The target is a TauD/TfdA-like domain-containing protein from Streptosporangiaceae.

Target sequence: MPSQSLSDLPVERARADLARRGWALLRDLPFTSAAHARTENADTGPTYAYDEDAVRRIASCFGIPSDRDGGRTVWRVSPRTRRGRGTFSMRAGGAGFHTDSQYHNRPEDFVCLFVVTPAAHGGDTLLATESSTIAALGRHPDGGVALDALSRPVWRWRAPEVYGPPPMQFPTAVLPGDGTIRWRADNLVAGLPPAQCRAAALLEHCLTGLLRPTRIVQRPGDLILIDNHRTMHARTAFHDPARLLLRVRLWAGP

Starting binder sequence: MIDLSPENARVLFRLLREAARAGAVTEAFAREVFELIRRALERAGEDADEVIDEMRREYREALK

Computed backbone of the complex, before any changes:
Amino acid sequence: MPSQSLSDLPVERARADLARRGWALLRDLPFTSAAHARTENADTGPTYAYDEDAVRRIASCFGIPSDRDGGRTVWRVSPRTRRGRGTFSMRAGGAGFHTDSQYHNRPEDFVCLFVVTPAAHGGDTLLATESSTIAALGRHPDGGVALDALSRPVWRWRAPEVYGPPPMQFPTAVLPGDGTIRWRADNLVAGLPPAQCRAAALLEHCLTGLLRPTRIVQRPGDLILIDNHRTMHARTAFHDPARLLLRVRLWAGP
Amino acid sequence: MIDLSPENARVLFRLLREAARAGAVTEAFAREVFELIRRALERAGEDADEVIDEMRREYREALK
């Protein structure tokens, strides 16, 4: 039996890491268990069972679970649809850097990614903070002009079609200069003014080609905890249909 | 250095195309983007020449 102090250490360290750097990683958490290993296919790894109640309990150590996903607090992230429809959580392949719920006036404060079955290849989590994004823009000759455009509170977002009509939103900045970022390239409204079009393309170019993100190779039992105001997340491409994560979005507590 | 995925490369191309339609792209910047896309497609084992040819046709159309 761990001492009472040992059972509390991962939560306190994770909170400190989250406050300091905008993300935290806990490994080997008890929400997964071994499932039947699949043999003879080098393109898929073993699959794992999970305990959804354990996921909810662990997530609740860090905040209040959001129910914006149709009343669900735990969302399955697995390939289920053909390309071009559905959200990143329903598709195989990569996902570019983004913050969640950017089309809401108040995005959730934290994102929890619980790794149940990692992809056999790829599907890694990439993390990029607001400060690293600004640094990457600064390395491009046009980065200052782009940052000026990205700092103006004039950006609007489309919601994914699967969620119905978007909520009423005020325009926001992408990079207002206060340590926060709001971004998702595939949800930008169409017909942006020229300065915004150039800034969006340049930002995405910097995120994919110039930025050196933190990379987390996923393991079963990982929790990746993300400050959704300070840190963007992405995933590298994967094709393994058995890949399964559970996502819980959180409000900060009182 | 983290490799651009083919899906992220296609998102980047869509943004480049929108900037081209708005008249907000330079040839130098477009070359930077196409080089990055080519590397991503080649690393993923796709037919980079075929995909890039299609993208260049769309890009040229967007400049009109």
């Amino acid at each position: 039996m761990p001492s009472q102090s040992l059972s509390d250490l991962p939560v306190e360290r994770a909170r400190a890491d989250l406050a300091r750097r905008g993300w935290a990683l806990l490994r080997d958490l008890p929400f997964t268990s071994a499932a039947h290993a699949r043999t003879e296919n080098a393109d898929t790894g073993p699959t794992y069972a999970y305990d959804e109640d354990a996921v909810r309990r662990i997530a609740s150590c860090f905040g209040i679970p959001s129910d914006r996903d149709g009343g669900r607090t735990v969302w399955r992230v697995s390939p289920r649809t053909r390309r071009g429809r559905g959200t990143f959580s329903m598709r195989a392949g990569g996902a570019g850097f983004h913050t969640d719920s950017q089309y809401h006036n108040r995005p959730e404060d934290f994102v929890c990614l619980f790794v149940v079955t990692p992809a056999a290849h790829g599907g890694d989590t990439l993390l990029a903070t607001e400060s690293s994004t600004i640094a990457a823009l600064g390395r491009h000759p046009d980065g200052g002009v782009a940052l000026d455009a990205l700092s103006r509170p004039v950006w609007r977002w489309r919601a994914p079609e699967v969620y119905g009509p978007p909520p009423m939103q005020f325009p926001t900045a992408v990079l207002p200069g206060d340590g926060t970022i709001r971004w998702r390239a595939d949800n930008l409204v169409a017909g942006l003014p020229p300065a915004q079009c150039r800034a969006a393309a340049l930002l995405e170019h910097c995120l994919t080609g110039l930025l050196r993100p933190t990379r987390i190779v996923q393991r079963p039992g990982d929790l990746i905890l993300i400050d959704n105001h300070r840190t963007m997340h992405a995933r590298t491409a994967f094709h393994d249909p058995a890949r399964l994560l559970l996502r819980v979005r959180l409000w900060a507590g009182p | 250095m983290i490799d651009l995925s083919p899906e992220n490369a296609r998102v980047l191309f869509r943004l480049l195309r929108e900037a081209a339609r708005a008249g907000a792209v330079t040839e130098a910047f477009a070359r930077e983007v196409f080089e990055l896309i080519r590397r991503a497609l080649e690393r993923a084992g796709e037919d980079a020449d075929e995909v890039i040819d299609e993208m260049r046709r769309e890009y040229r159309e967007a400049l009109k």

All structures and outcomes here come from computational prediction, and none has been checked by experiment.

The first step is p.Phe29Gln, in the binder's second helix, where Phe29 rests against the target's Arg198, Ala201, Leu202 and His205. Predicted affinity decreases sharply, and the binder can no longer be placed reliably. A flexible, polar glutamine probably cannot cover this stretch of helix as the hydrophobic ring does.

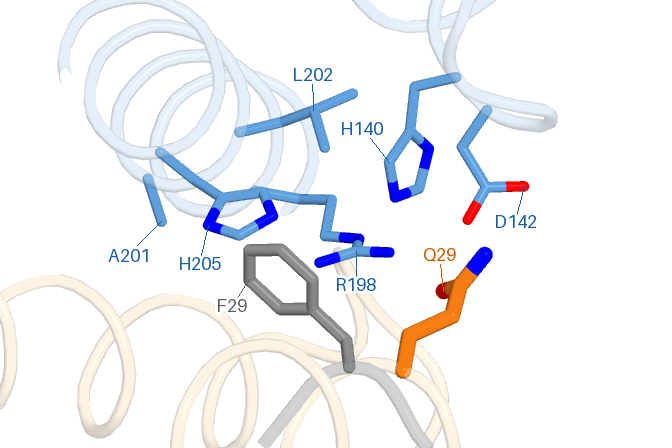
Replacement p.Phe29Gln, overlaid on the earlier pose near Arg198, Ala201, Leu202 and His205, with the old side chain gray, the new one orange and target residues blue. Only one of the repeated predictions is pictured each time, with dashes for its possible hydrogen bonds; a bond that most other predictions lack is treated as absent in the text.

Next comes p.Ile2Phe/p.Ala19Glu. Ile2, in the binder's N-terminal loop, touches the target's Leu126, Pro213 and Arg215, while Ala19, in the first helix, meets the target's Cys197. The result is a large decrease in predicted affinity, with no dependable binding mode. Either added bulk or a charge beside the cysteine could be responsible.

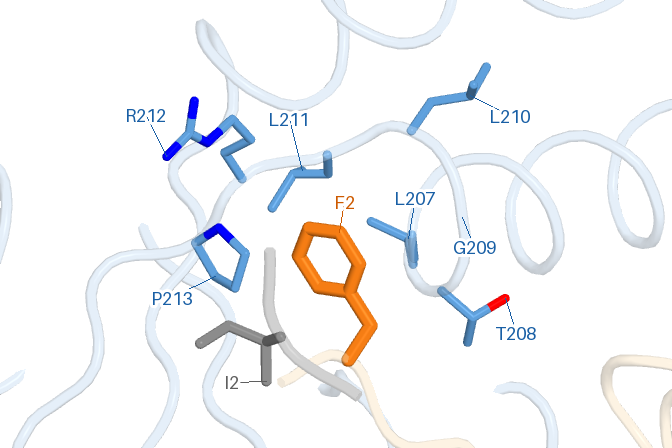
Replacement p.Ile2Phe with target residues Leu207 to Pro213.

In p.Glu7Gln/p.Glu32Thr, the binder gives up two acids: Glu7 lies against the target's Gly94, and Glu32 hydrogen-bonds to its His140 and His205. Predicted affinity decreases steeply, leaving the pose uncertain. Threonine may be too short to bridge the histidines, although the two replacements cannot be separated.

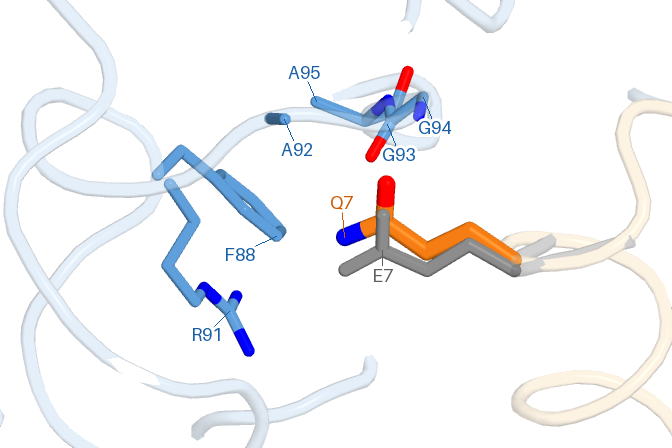
Replacement p.Glu7Gln, overlaid on the earlier pose near the target's Arg91, Gly94 and Ala95.

With p.Leu12Met/p.Ala24Met, methionine replaces Leu12, which contacts the target's Glu204 and His205, and Ala24, which sits between the binder's helices against the target's Pro194. Predicted affinity decreases greatly, and no trustworthy complex emerges. A long, flexible chain may fit poorly at either site.

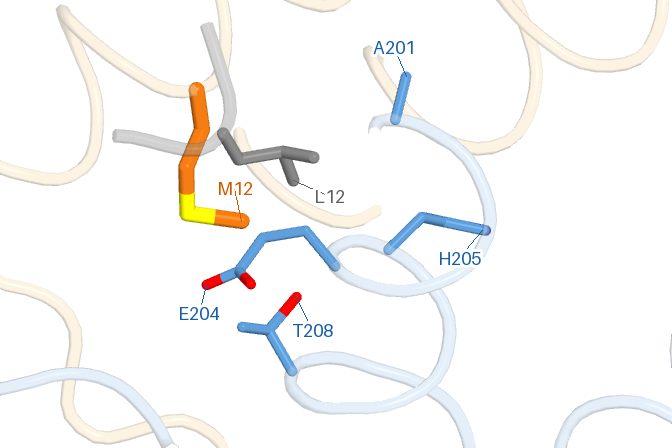
Replacement p.Leu12Met, overlaid on the earlier pose near the target's Glu204, His205 and Thr208.

The step p.Ile2Thr/p.Val33Phe changes the isoleucine by the target's Leu126 and a second-helix valine that only grazes the target's His205. Predicted affinity increases greatly, and this design becomes the reference, the one that new steps build on and are compared with. Thr2 forms a backbone-to-backbone hydrogen bond with the target's Thr208, and Phe33 covers its Ala201 and His205. The binder's Ala24 backbone also bonds to the target's Arg198. The ring plausibly fills space that valine left empty, but either replacement may drive the gain.

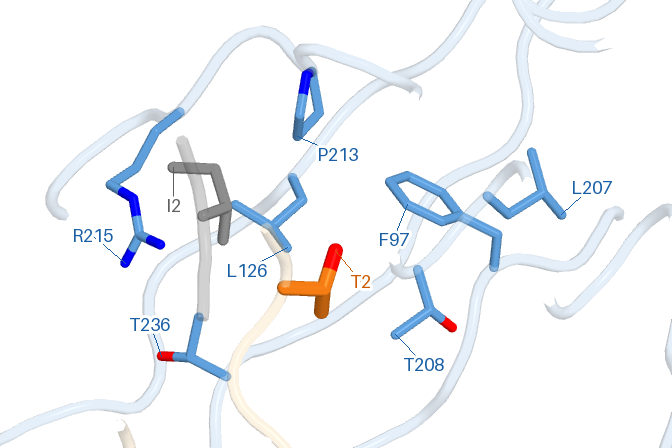
Replacement p.Ile2Thr near the target's Leu126, Thr208, Pro213 and Arg215.

Then p.Leu16Val/p.Glu32Pro alters Leu16, at the edge of the target's Ala201, and Glu32, now bonded to its His140 and resting against both histidines. A large decrease in predicted affinity follows. Val16 remains peripheral, Pro32 hardly reaches His205, and the binder's Thr2 loses its backbone bond. Proline removes the carboxylate and tends to bend helices, making it the likelier culprit.

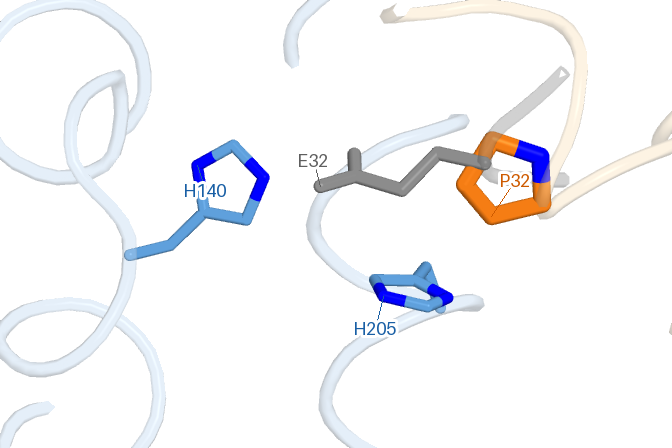
Replacement p.Glu32Pro beside the target's His140 and His205.

On its own, p.Ala19Leu enlarges the binder side chain facing the target's Cys197. Predicted affinity decreases sharply. Leucine reaches the target's Pro194 and Arg198 as well, but the binder shifts, losing its Thr2 backbone bond and the contact between its Ala22 and Pro194. The site seems to have little spare room, which would also fit the earlier result with glutamate.

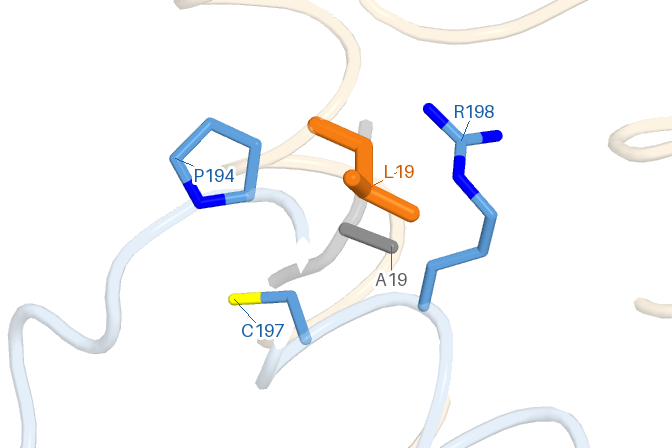
Replacement p.Ala19Leu among the target's Pro194, Cys197 and Arg198.

In p.Glu18Arg/p.Glu32Pro, a charge reversal at Glu18, which brushes the target's Cys197, accompanies another replacement of the histidine-binding Glu32. Predicted affinity decreases heavily, and the binder's position becomes unreliable. Proline is again a suspect, so little can be concluded about arginine.

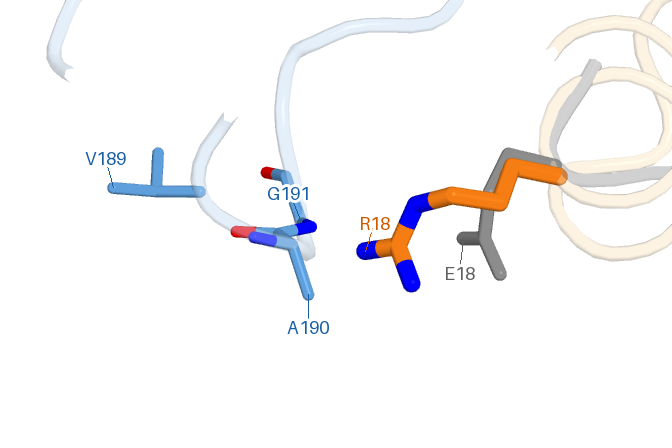
Replacement p.Glu18Arg, overlaid on the earlier pose near the target's Val189, Ala190 and Gly191.

The replacement p.Leu36Thr concerns a second-helix leucine lying against the target's His205, Thr208 and Gly209. Predicted affinity increases, giving a new reference. Thr36 still touches His205 and Thr208 and adds a hydrogen bond to the histidine. Elsewhere, the binder's Met1 and Asn8 bond to the target's backbone at Leu211 and Gly94, respectively. A small hydroxyl-bearing side chain appears to suit these polar neighbours better than leucine.

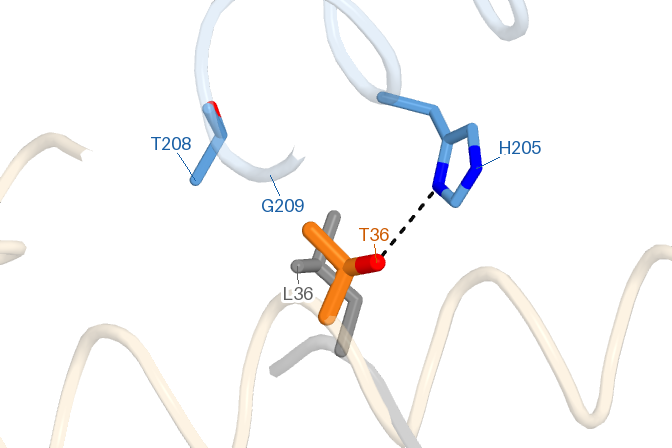
Replacement p.Leu36Thr beside the target's His205, Thr208 and Gly209.

Two first-helix residues grow in p.Asn8Gln/p.Ala22Leu: Asn8, bonded to the target's Gly94, and Ala22, which touches its Pro194 and Cys197. Predicted affinity decreases markedly. Gln8 keeps contact without the hydrogen bond, Leu22 finds no new partners, and the binder's Arg43 loses its bond to the target's Thr208 backbone. Either larger side chain might disturb how the binder sits.

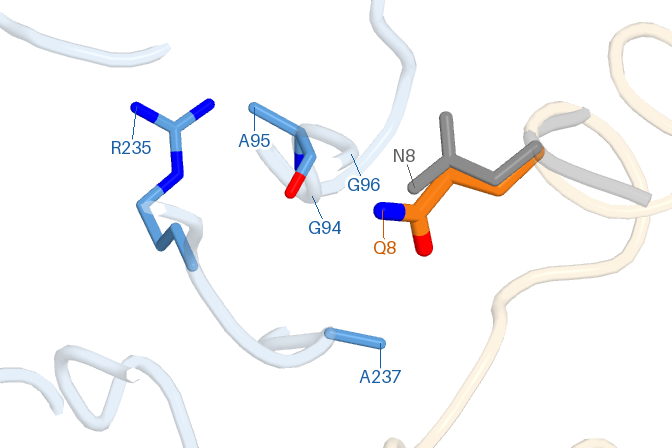
Replacement p.Asn8Gln near the target's Gly94, Ala95 and Gly96.

The pair p.Leu4Tyr/p.Arg43Leu replaces two binder residues at the target's Thr208, where Leu4 rests and Arg43 donates a hydrogen bond. Here predicted affinity decreases. Tyr4 adds contacts with the target's Phe97 and Leu126 and bonds to its Leu207 backbone, but Leu43 makes no lasting contact, and the binder's Met1 and Thr2 lose their backbone bonds. Those losses seem to outweigh what the ring adds.

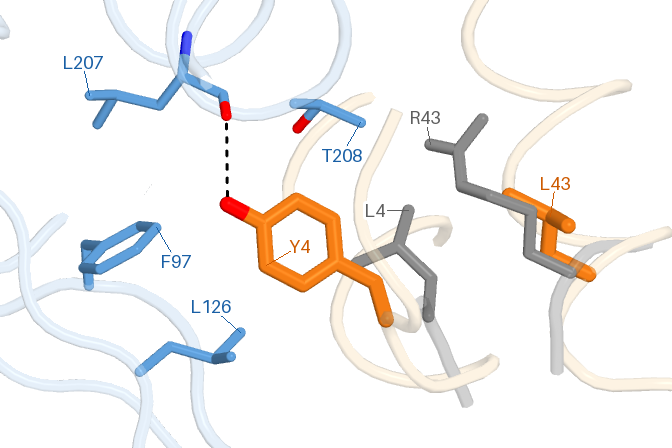
Replacements p.Leu4Tyr/p.Arg43Leu with the target's Phe97, Leu126, Leu207 and Thr208.

In p.Asp3Glu/p.Phe33Tyr, the outgoing residues are Asp3, just within reach of the target's Thr236, and Phe33, over its Ala201 and His205. Predicted affinity increases, and both replacements enter the reference. Glu3 lies against Thr236 and forms a salt bridge with the target's Arg215, while Tyr33 keeps the ring's contacts. The binder's Met1 bonds to the target's Thr208 backbone, and Asn8 releases Gly94. Glutamate's extra reach is an appealing explanation, though tyrosine may contribute.

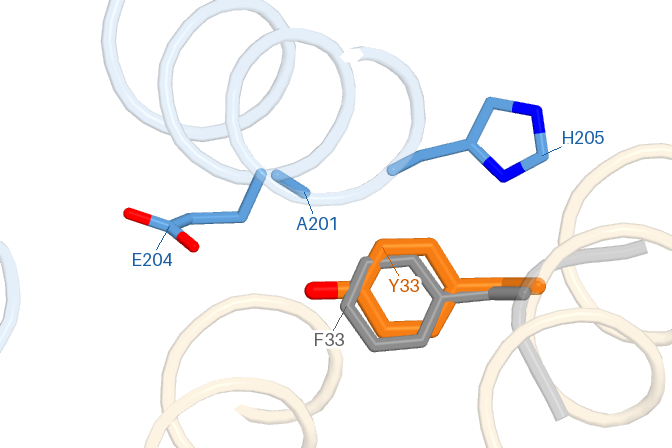
Replacement p.Phe33Tyr near the target's Ala201, Glu204 and His205.

The step p.Leu15Ala/p.Ala40Val trims Leu15, which spans the target's Ala200, Ala201 and Glu204, and enlarges Ala40, which skims its Thr208. There is a clear decrease in predicted affinity. Ala15 retains only Ala201, Val40 stays marginal, and the binder's Met1 and Arg43 lose their bonds to Thr208. Reduced hydrophobic coverage at position 15 is a plausible cause, though it is not tested alone.

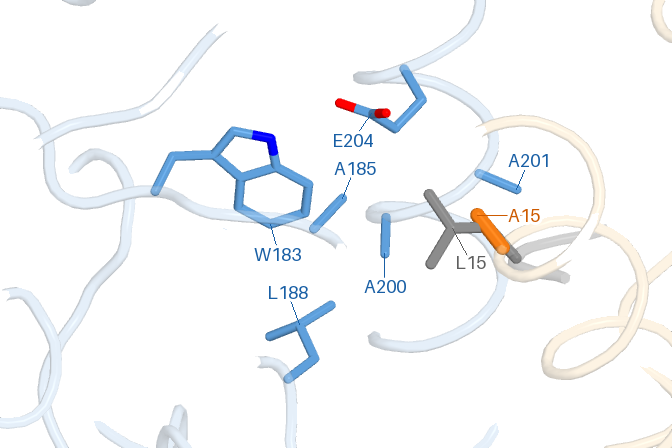
Replacement p.Leu15Ala near the target's Ala200, Ala201 and Glu204.

With p.Met1Asn/p.Glu18Leu, the changes fall on Met1, whose backbone bonds to the target's Thr208, and Glu18, in glancing contact with its Ala190, Gly191 and Cys197. Predicted affinity is essentially unchanged, so the reference stays. Asn1 bonds to the target's Leu211 backbone instead, and Leu18 settles against Ala190. Both positions may be tolerant, or their effects may cancel.

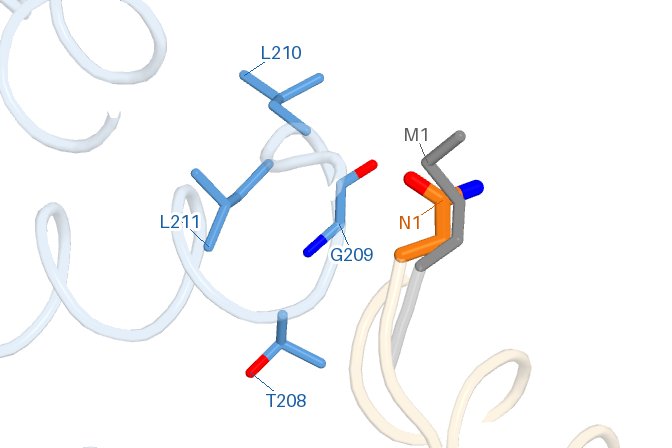
Replacement p.Met1Asn near target residues Thr208 to Leu211.

The replacement p.Ser5Gln lengthens a binder loop residue that lightly touches the target's Gly94 and Ala237. Predicted affinity holds about level, and the reference is kept. Gln5 rests on Ala237 and the binder's Asn8 regains its bond to Gly94, but Met1 loses its bond to the target's Thr208, apparently an even trade.

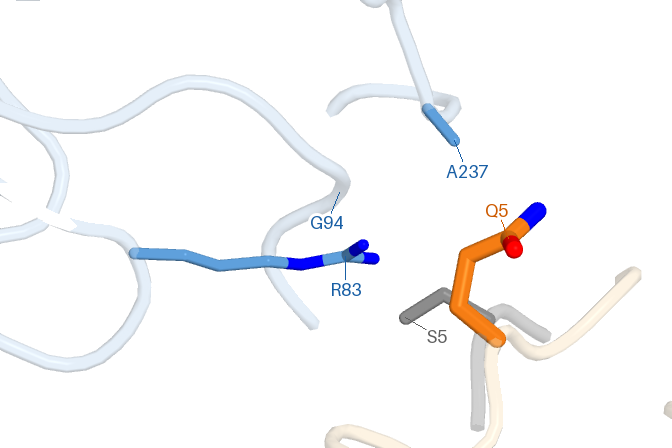
Replacement p.Ser5Gln near the target's Arg83, Gly94 and Ala237.

The best design overall therefore carries p.Ile2Thr/p.Asp3Glu/p.Val33Tyr/p.Leu36Thr, with a confidently modelled interface and much higher predicted affinity than the starting binder.

Final binder sequence: MTELSPENARVLFRLLREAARAGAVTEAFAREYFETIRRALERAGEDADEVIDEMRREYREALK

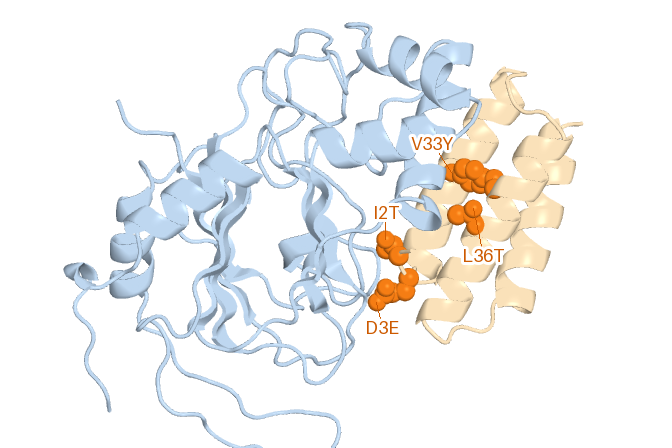
The final complex, with the target pale blue, the binder pale orange and side chains that differ from the start as orange spheres.

The predictions favor a binder that covers the target's helical face from Pro194 to Thr208. On the binder, that means a hydrophobic ring at position 29, a small side chain at 19 and a hydrogen-bonding threonine at 36, each supported by a single replacement. Paired replacements suggest, less firmly, an aromatic residue at 33, leucines at 12 and 15, and alanines at 22 and 24.

Around this core, the predictions favor polar anchors: the binder's Glu32 at the target's His140 and His205, Glu3 at its Arg215, and Arg43 and the Thr2 backbone at its Thr208. Binder positions 1, 5 and 18 look more forgiving. They disfavor a polar amide at 29, proline at 32 and extra bulk facing the target's Cys197, where added contacts come with a displaced binder.